# A minibinder at the tryptophan site of a SpoIIAA-like protein

A tryptophan sits in a loop of the SpoIIAA-like protein from Microbulbifer, beside helices rich in phenylalanine and other nonpolar residues. This surface is the target of a 73-residue minibinder with three helices.

Target sequence: MIEHKWLQGHTVLQIRPRGKFRAEDFHQLAEKIDPIIREQGRIEGLLIDAQDFAGWEDFVAMISHFRFVQDHEKHIQRIAVVSDNPVLKFMPHLVCHFISAEVRPFPQDEYSEALAWLENPG

Starting binder sequence: KPAPYTPRQLLRILRRALGLNDDEAAEVRRDSRAPLRQYRRVMGGRASRLDLGNFLAFAMIAVAVNIARRKQQ

This is the structural model for those sequences.
């Protein structure tokens, strides 16, 4: 399950994975963001609060996630991954080479800094 | 666009970053092939060679992350 919340109007999307990703999670998320992208062309920031992330449920979830990324990554300018988990703190350093968005890790206690960076990168 | 790493290069990076041993690295290789086969079936010929290469990279990362998180329990 993926909980989502729009911040700063429709400027920043916060997502919170709750356990393992399911394929339906990405279909539902796409339904929420596709109208916004059509209206405004892009999303400035994606904040991933990853403290309850537990991986992928099955291969169909992996496929749905990959297709979601293919369809949306060029419309998202910046991605912040908020976590204290060392595996998840490493992933932005690798992922940045695969997508157009700028990707940065933030410790859990720097949530406000992550949000500020997504809105106004400097 | 093409994947920035060959599968061999990506596995080497994942081994170092996540502390994977030989058995875990073999698991990444094995367990990324089944989702790649399923992706090809789902796409029914619509996936380009670039898409297949990029999906393989994604699957390897996802499997490696699952292994690393399992070790943290």
């Amino acid at each position: 399950m993926i909980e989502h919340k729009w911040l700063q109007g429709h400027t920043v999307l916060q997502i919170r994975p709750r356990g393992k990703f399911r394929a339906e999670d990405f279909h539902q998320l796409a339904e929420k963001i596709d109208p916004i992208i059509r209206e405004q062309g892009r999303i400035e920031g994606l904040l991933i609060d990853a403290q309850d992330f537990a991986g992928w449920e099955d291969f169909v979830a992996m496929i749905s996630h990959f297709r979601f990324v293919q369809d949306h990554e060029k419309h998202i300018q910046r991605i912040a991954v908020v976590s204290d988990n060392p595996v998840l703190k490493f992933m932005p350093h690798l992922v940045c080479h695969f997508i157009s968005a700028e990707v940065r890790p933030f410790p859990q206690d720097e949530y406000s800094e992550a949000l500020a960076w997504l809105e106004n990168p400097g | 666009k093409p994947a920035p790493y060959t599968p061999r290069q990506l596995l080497r990076i994942l081994r170092r970053a996540l502390g994977l041993n030989d058995d875990e690295a073999a698991e990444v290789r094995r367990d990324s092939r089944a989702p790649l086969r399923q992706y090809r079936r789902v796409m029914g010929g619509r996936a380009s060679r670039l898409d297949l290469g990029n999906f393989l990279a994604f699957a390897m990362i996802a499997v490696a992350v699952n292994i690393a998180r399992r070790k943290q329990q």

Every structure and every gain or loss in binding here is computed, with no measurement to confirm it. Each variant makes its swaps in the working design, the best binder so far, beginning with the starting sequence.

## The central nonpolar patch

Binder Ala62, in helix 3, rests against target Trp56 and Met62. What does Ala62Tyr do?

Result: The swap is predicted to weaken binding greatly and is dropped. The tyrosine still meets target Trp56 but loses Met62. A space that suits a methyl group probably cannot hold an aromatic ring.

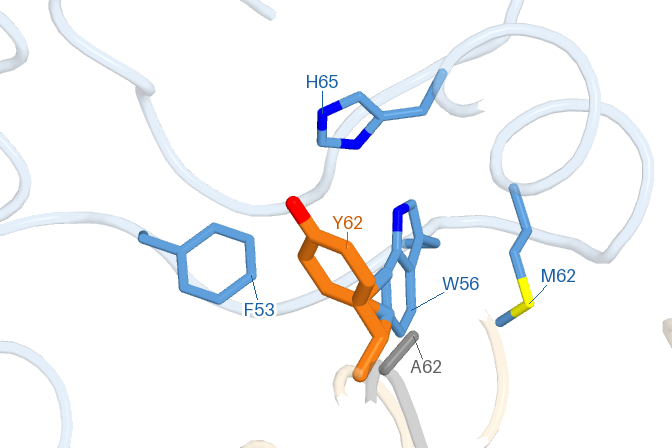
Ala62Tyr, with the old side chain gray, the new one orange, and target Phe53, Trp56, Met62 and His65 blue. Only one of the repeated predictions is pictured each time, with dashes for its possible hydrogen bonds; only those that persist from model to model count as bonds in the text.

Binder Tyr39 in helix 2 and Phe55 in helix 3 both contact target Ile63 and Phe66. How does Tyr39Gly with Phe55Tyr fare?

Result: The pair is computed to be strongly unfavorable and is discarded. Binder Tyr55 keeps both contacts, while Gly39 only grazes target Ile63. Glycine removes packing surface and may loosen the helix, although the added hydroxyl at position 55 could also contribute.

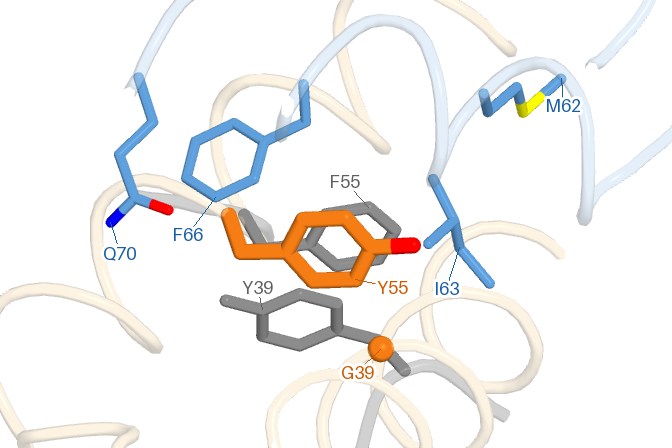
Tyr39Gly and Phe55Tyr beside target Met62, Ile63, Phe66 and Gln70.

Lys1, in the binder's opening loop, brushes target Phe98 and Ile99, while binder Phe55 lies on target Ile63 and Phe66. What follows from Lys1Leu with Phe55Met?

Result: This variant underperforms in silico and is set aside. Binder Met55 keeps the same partners, and Leu1 skims target His97. A flexible methionine may fill the space less well than a ring, but neither swap is tested alone.

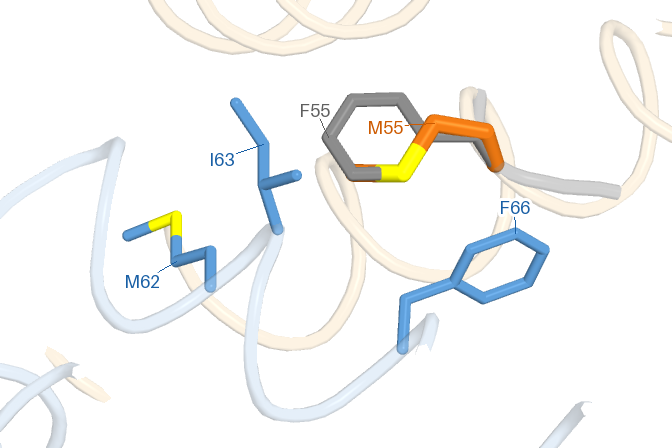
Phe55Met with target Met62, Ile63 and Phe66.

Binder Leu14, in helix 1, only just reaches target Leu94, much as binder Lys1 does target Phe98 and Ile99. What about Lys1Leu with Leu14Asn?

Result: The swaps are expected to reduce affinity sharply and are not kept. Both new residues remain marginal contacts, yet the binder shifts and its Gln72 loses a hydrogen bond to target Asn85. A polar asparagine may disturb the binder's own helix packing.

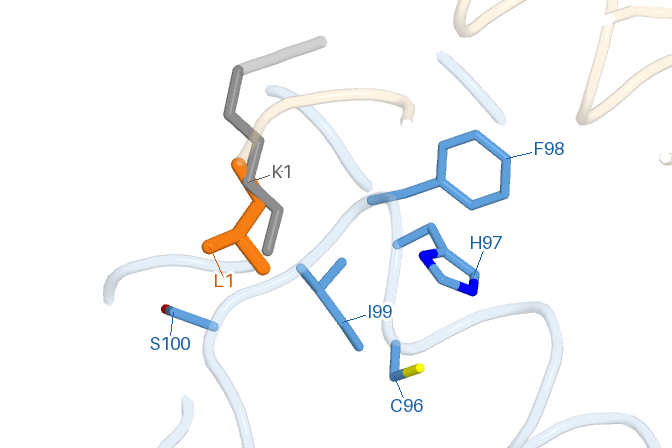
Lys1Leu near target His97, Phe98 and Ile99, with the old binder overlaid on the new pose.

Binder Phe58, in helix 3, nestles among target Trp56, Met62, His65 and Phe66. What is the effect of Phe58Leu?

Result: Predicted binding is much weaker, so phenylalanine stays. Leucine touches target Phe66 and Phe98 but no longer Trp56, Met62 or His65. Being nonpolar seems insufficient here without the ring's reach and flat surface.

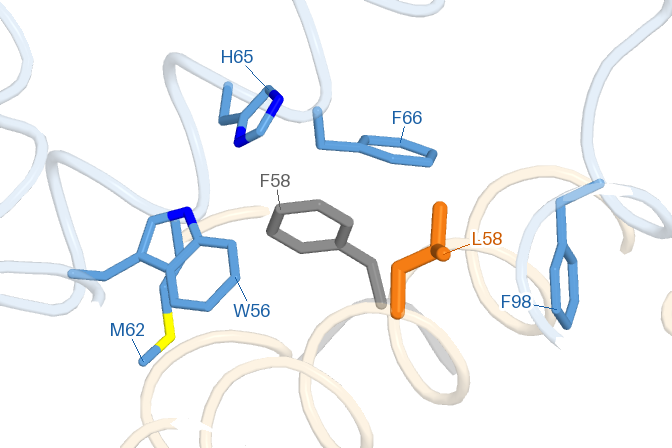
Phe58Leu among target Trp56, Met62, His65, Phe66 and Phe98.

## The flanks at target Arg67 and Phe53

Binder Val42, in helix 2, lightly touches target Ile63 and Arg67. In helix 3, Phe55 contacts target Ile63 and Phe66, and Arg69 lies against target Phe53 and hydrogen-bonds to its backbone. What do Val42Gln, Phe55Val and Arg69Tyr do together?

Result: They are predicted to strengthen binding, and this becomes the working design. Binder Gln42 hydrogen-bonds to target Arg67, while Val55 retains only target Phe66. The new tyrosine spreads over target Phe53, Ala54, Asn85, Val87 and Leu88 and hydrogen-bonds to Asn85. Its ring plausibly suits this mostly nonpolar corner, though this variant alone cannot assign credit.

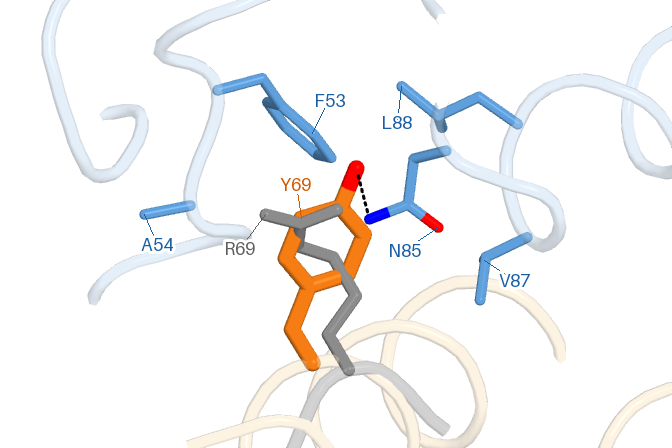
Arg69Tyr with target Phe53, Ala54, Asn85, Val87 and Leu88.

## Along the target helix bearing Met62

Binder Lys1 now rests on target His97 and Phe98, and binder Ala62 on target Trp56 and Met62. How does Lys1Leu with Ala62Tyr compare?

Result: It underperforms badly in silico and is dropped. The leucine keeps target Phe98, and the tyrosine meets target Trp56, Asp58, Phe59 and Met62 as the binder shifts. The ring probably pushes the binder out of place, so extra contacts need not mean a better fit.

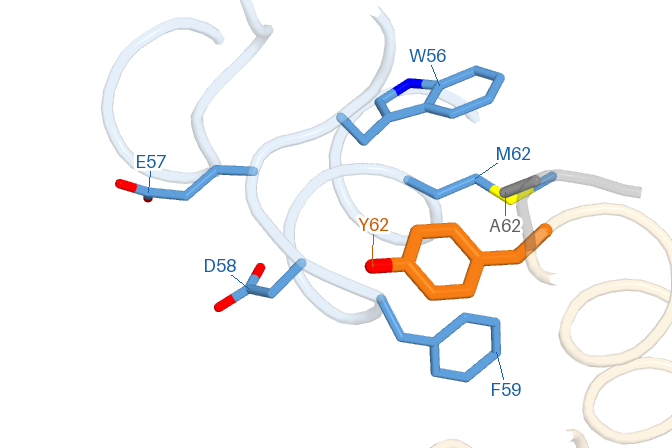
Ala62Tyr beside target Trp56, Asp58, Phe59 and Met62.

Next along helix 3, binder Val63 touches target Met62. What happens with Val63Tyr?

Result: Predicted affinity is about the same, and valine stays. Tyrosine also contacts target Met62, and its extra bulk presumably finds room outside the tightly packed center.

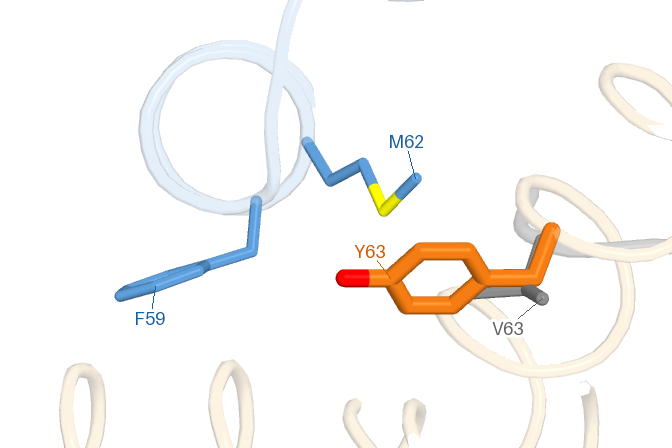
Val63Tyr with target Phe59 and Met62.

Binder Tyr39 lies against target Ile63, Phe66 and Arg67 and hydrogen-bonds to target Gln70. What comes of removing its hydroxyl with Tyr39Phe?

Result: The swap is computed to be roughly neutral and is not adopted. The ring keeps target Phe66 and Arg67 but loses Ile63 and the hydrogen bond, suggesting that the hydroxyl adds little.

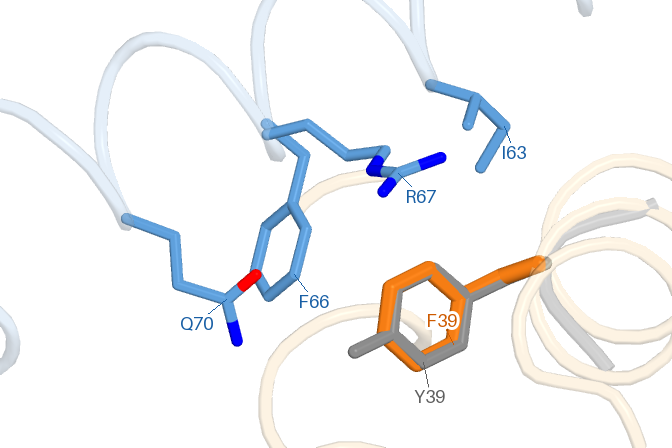
Tyr39Phe beside target Ile63, Phe66, Arg67 and Gln70.

## Around target Val87

Binder Lys1 contacts target His97 and Phe98, Leu18 in helix 1 contacts target Val87, and Tyr69 covers target Phe53, Ala54, Asn85, Val87 and Leu88. What do Lys1Met, Leu18Pro and Tyr69Leu bring?

Result: Expected affinity hardly moves, and the working design stands. The methionine keeps target Phe98, the proline meets target Phe90, and the new leucine holds target Phe53, Ala54 and Val87. Nonpolar coverage at position 69 may matter more than its hydrogen bond.

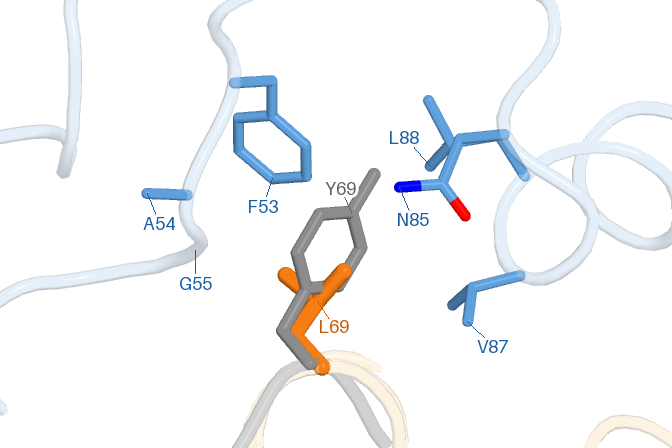
Tyr69Leu with target Phe53, Ala54, Asn85, Val87 and Leu88.

In binder helix 1, Ile13 touches target Phe90 and Leu18 touches target Val87, while Gln38 in helix 2 has no consistent partner. How do Ile13Val, Leu18Tyr and Gln38Arg fare?

Result: The variant roughly ties in silico and is not kept. The tyrosine contacts target Val87 and hydrogen-bonds to its backbone, and the arginine lies along target Phe59 and Ile63. The shorter valine loses target Phe90, so gains and losses may cancel.

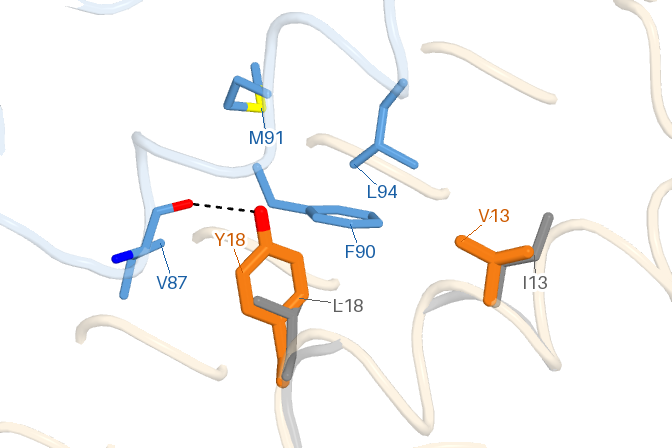
Leu18Tyr and Ile13Val near target Val87, Phe90, Met91 and Leu94.

## The faces of binder helices 2 and 3

Binder Gln42 hydrogen-bonds to target Arg67, and binder Val55 touches target Phe66. What happens when Gln42Val and Val55Phe restore the starting residues?

Result: The pair is expected to enhance affinity and is carried forward. The hydrogen bond disappears, but binder Phe55 spans target Ile63 and Phe66 again, and binder Phe58 regains target Trp56. Aromatic packing probably outweighs the polar contact. The working design now differs from the start only by Arg69Tyr, which isolates that swap as favorable in the predictions.

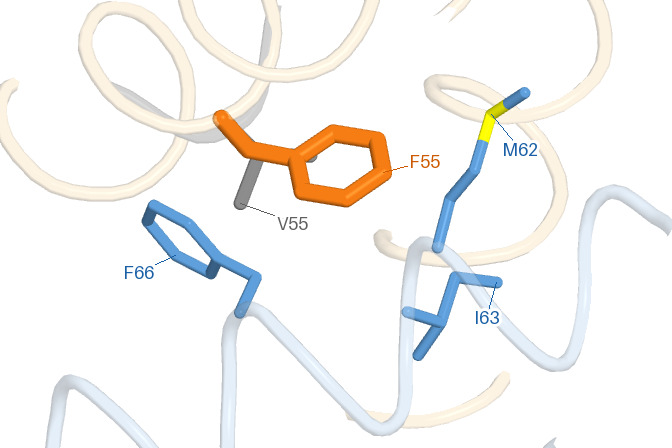
Val55Phe with target Met62, Ile63 and Phe66.

Binder Gln38 now touches target Ile63. In helix 3, Phe58 meets target Trp56, Met62, His65 and Phe66, and Val65 meets target Phe53, Trp56, Val87 and Met91. What follows from Gln38Phe, Phe58Ser and Val65Met?

Result: The combination is computed to be highly unfavorable and is discarded. The binder cannot be placed reliably, so its new contacts are unknown. Losing the ring at position 58 is a likely cause, given Phe58Leu, but the other swaps may contribute.

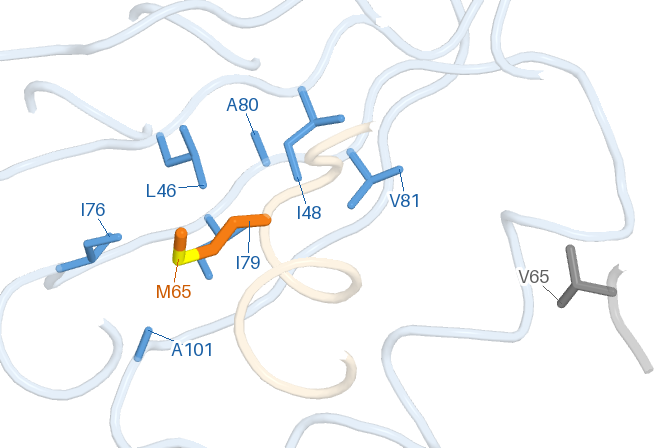
Val65Met, with the variant overlaid on the earlier design's pose and target Leu46, Ile48, Ile79 and Val81 among the residues drawn.

With binder Val65 still against target Phe53, Trp56, Val87 and Met91, what does Val65Ile do alone?

Result: Modelled binding is essentially unchanged, so valine remains. Isoleucine has the same partners, and the pocket appears to accept an extra carbon without rewarding it.

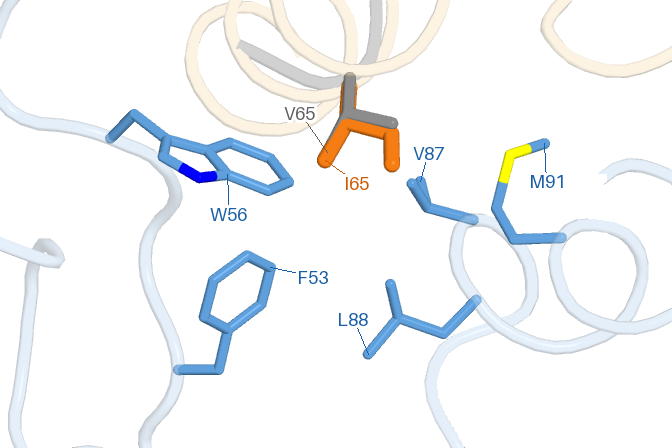
Val65Ile among target Phe53, Trp56, Val87, Leu88 and Met91.

## The rim of the site

Binder Lys1 currently leans on target His97. How does Lys1Arg compare?

Result: It performs about equally in silico, and lysine is retained. Arginine keeps the positive charge and only brushes target His97 and Phe98. The chain end is probably too mobile to matter much.

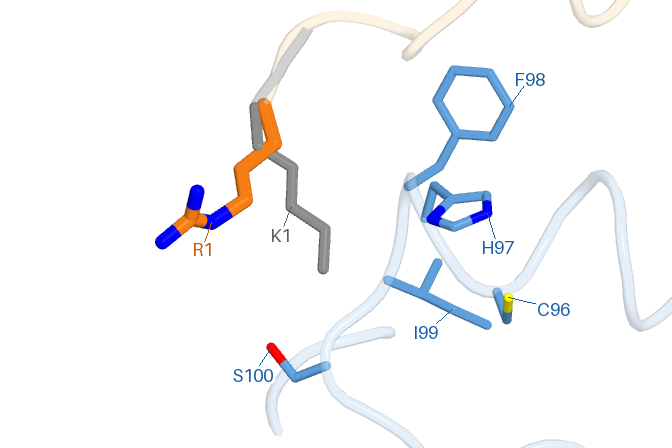
Lys1Arg near target His97, Phe98 and Ile99.

Binder Pro35, in helix 2, sits against target Phe59. What is the effect of Pro35Ala?

Result: The swap is predicted to strengthen binding and joins the working design. Alanine also touches target Phe59, while binder Tyr39 loses its hydrogen bond to target Gln70 and binder Arg46 approaches the like-charged target Arg67. These contacts do not explain the gain. Alanine may steady the helix by supplying the backbone NH that proline lacks.

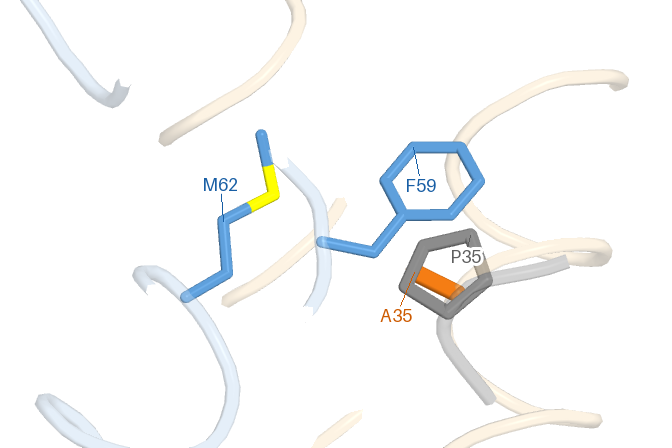
Pro35Ala beside target Phe59 and Met62.

Binder Leu18 touches target Val87, and binder Tyr69 covers the corner around target Phe53, hydrogen-bonding to target Asn85. What do Leu18Phe and Tyr69Leu do?

Result: Computed affinity stays about level, and neither swap is kept. The phenylalanine reaches target Val87 and Phe90, while the leucine keeps target Phe53, Ala54 and Val87 but loses Asn85 and Leu88. Leucine again seems adequate, though the added ring could mask a loss.

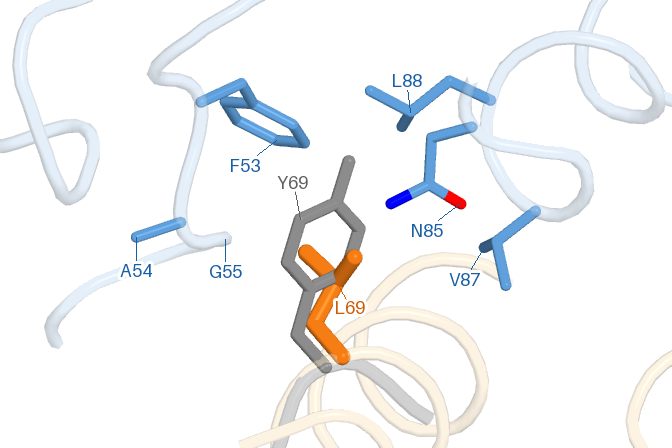
Tyr69Leu beside target Phe53, Ala54, Asn85, Val87 and Leu88.

## The interface as a whole

The best design overall carries Pro35Ala and Arg69Tyr and is predicted to bind far more strongly than the start.

Final binder sequence: KPAPYTPRQLLRILRRALGLNDDEAAEVRRDSRAALRQYRRVMGGRASRLDLGNFLAFAMIAVAVNIAYRKQQ

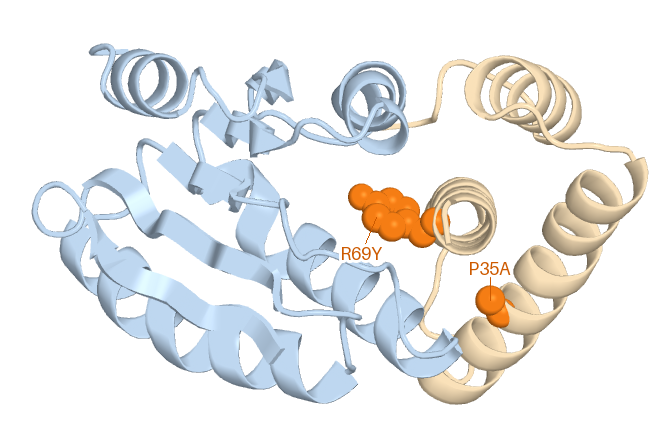
The final complex, with the target pale blue, the binder pale orange, and the Pro35Ala and Arg69Tyr side chains as orange spheres.

The predictions favor a closely fitted nonpolar face on binder helix 3. It has phenylalanine at position 58 between target Trp56 and Phe66, phenylalanine at 55 over target Ile63 and Phe66, a small alanine at 62, and valine or isoleucine at 65. At 69, tyrosine is preferred to arginine for the corner between target Phe53 and Val87, and leucine may also serve. In helix 2, the predictions favor alanine over proline at 35 and accept either tyrosine or phenylalanine at 39.

Binder positions 1, 18 and 63 appear more tolerant, and individual hydrogen bonds seem to count for less than packing. The clearest things to avoid are a bulky side chain at 62 and loss of the ring at 58. Glycine at 39 and asparagine at 14 are also suspect, although each appears only alongside another swap.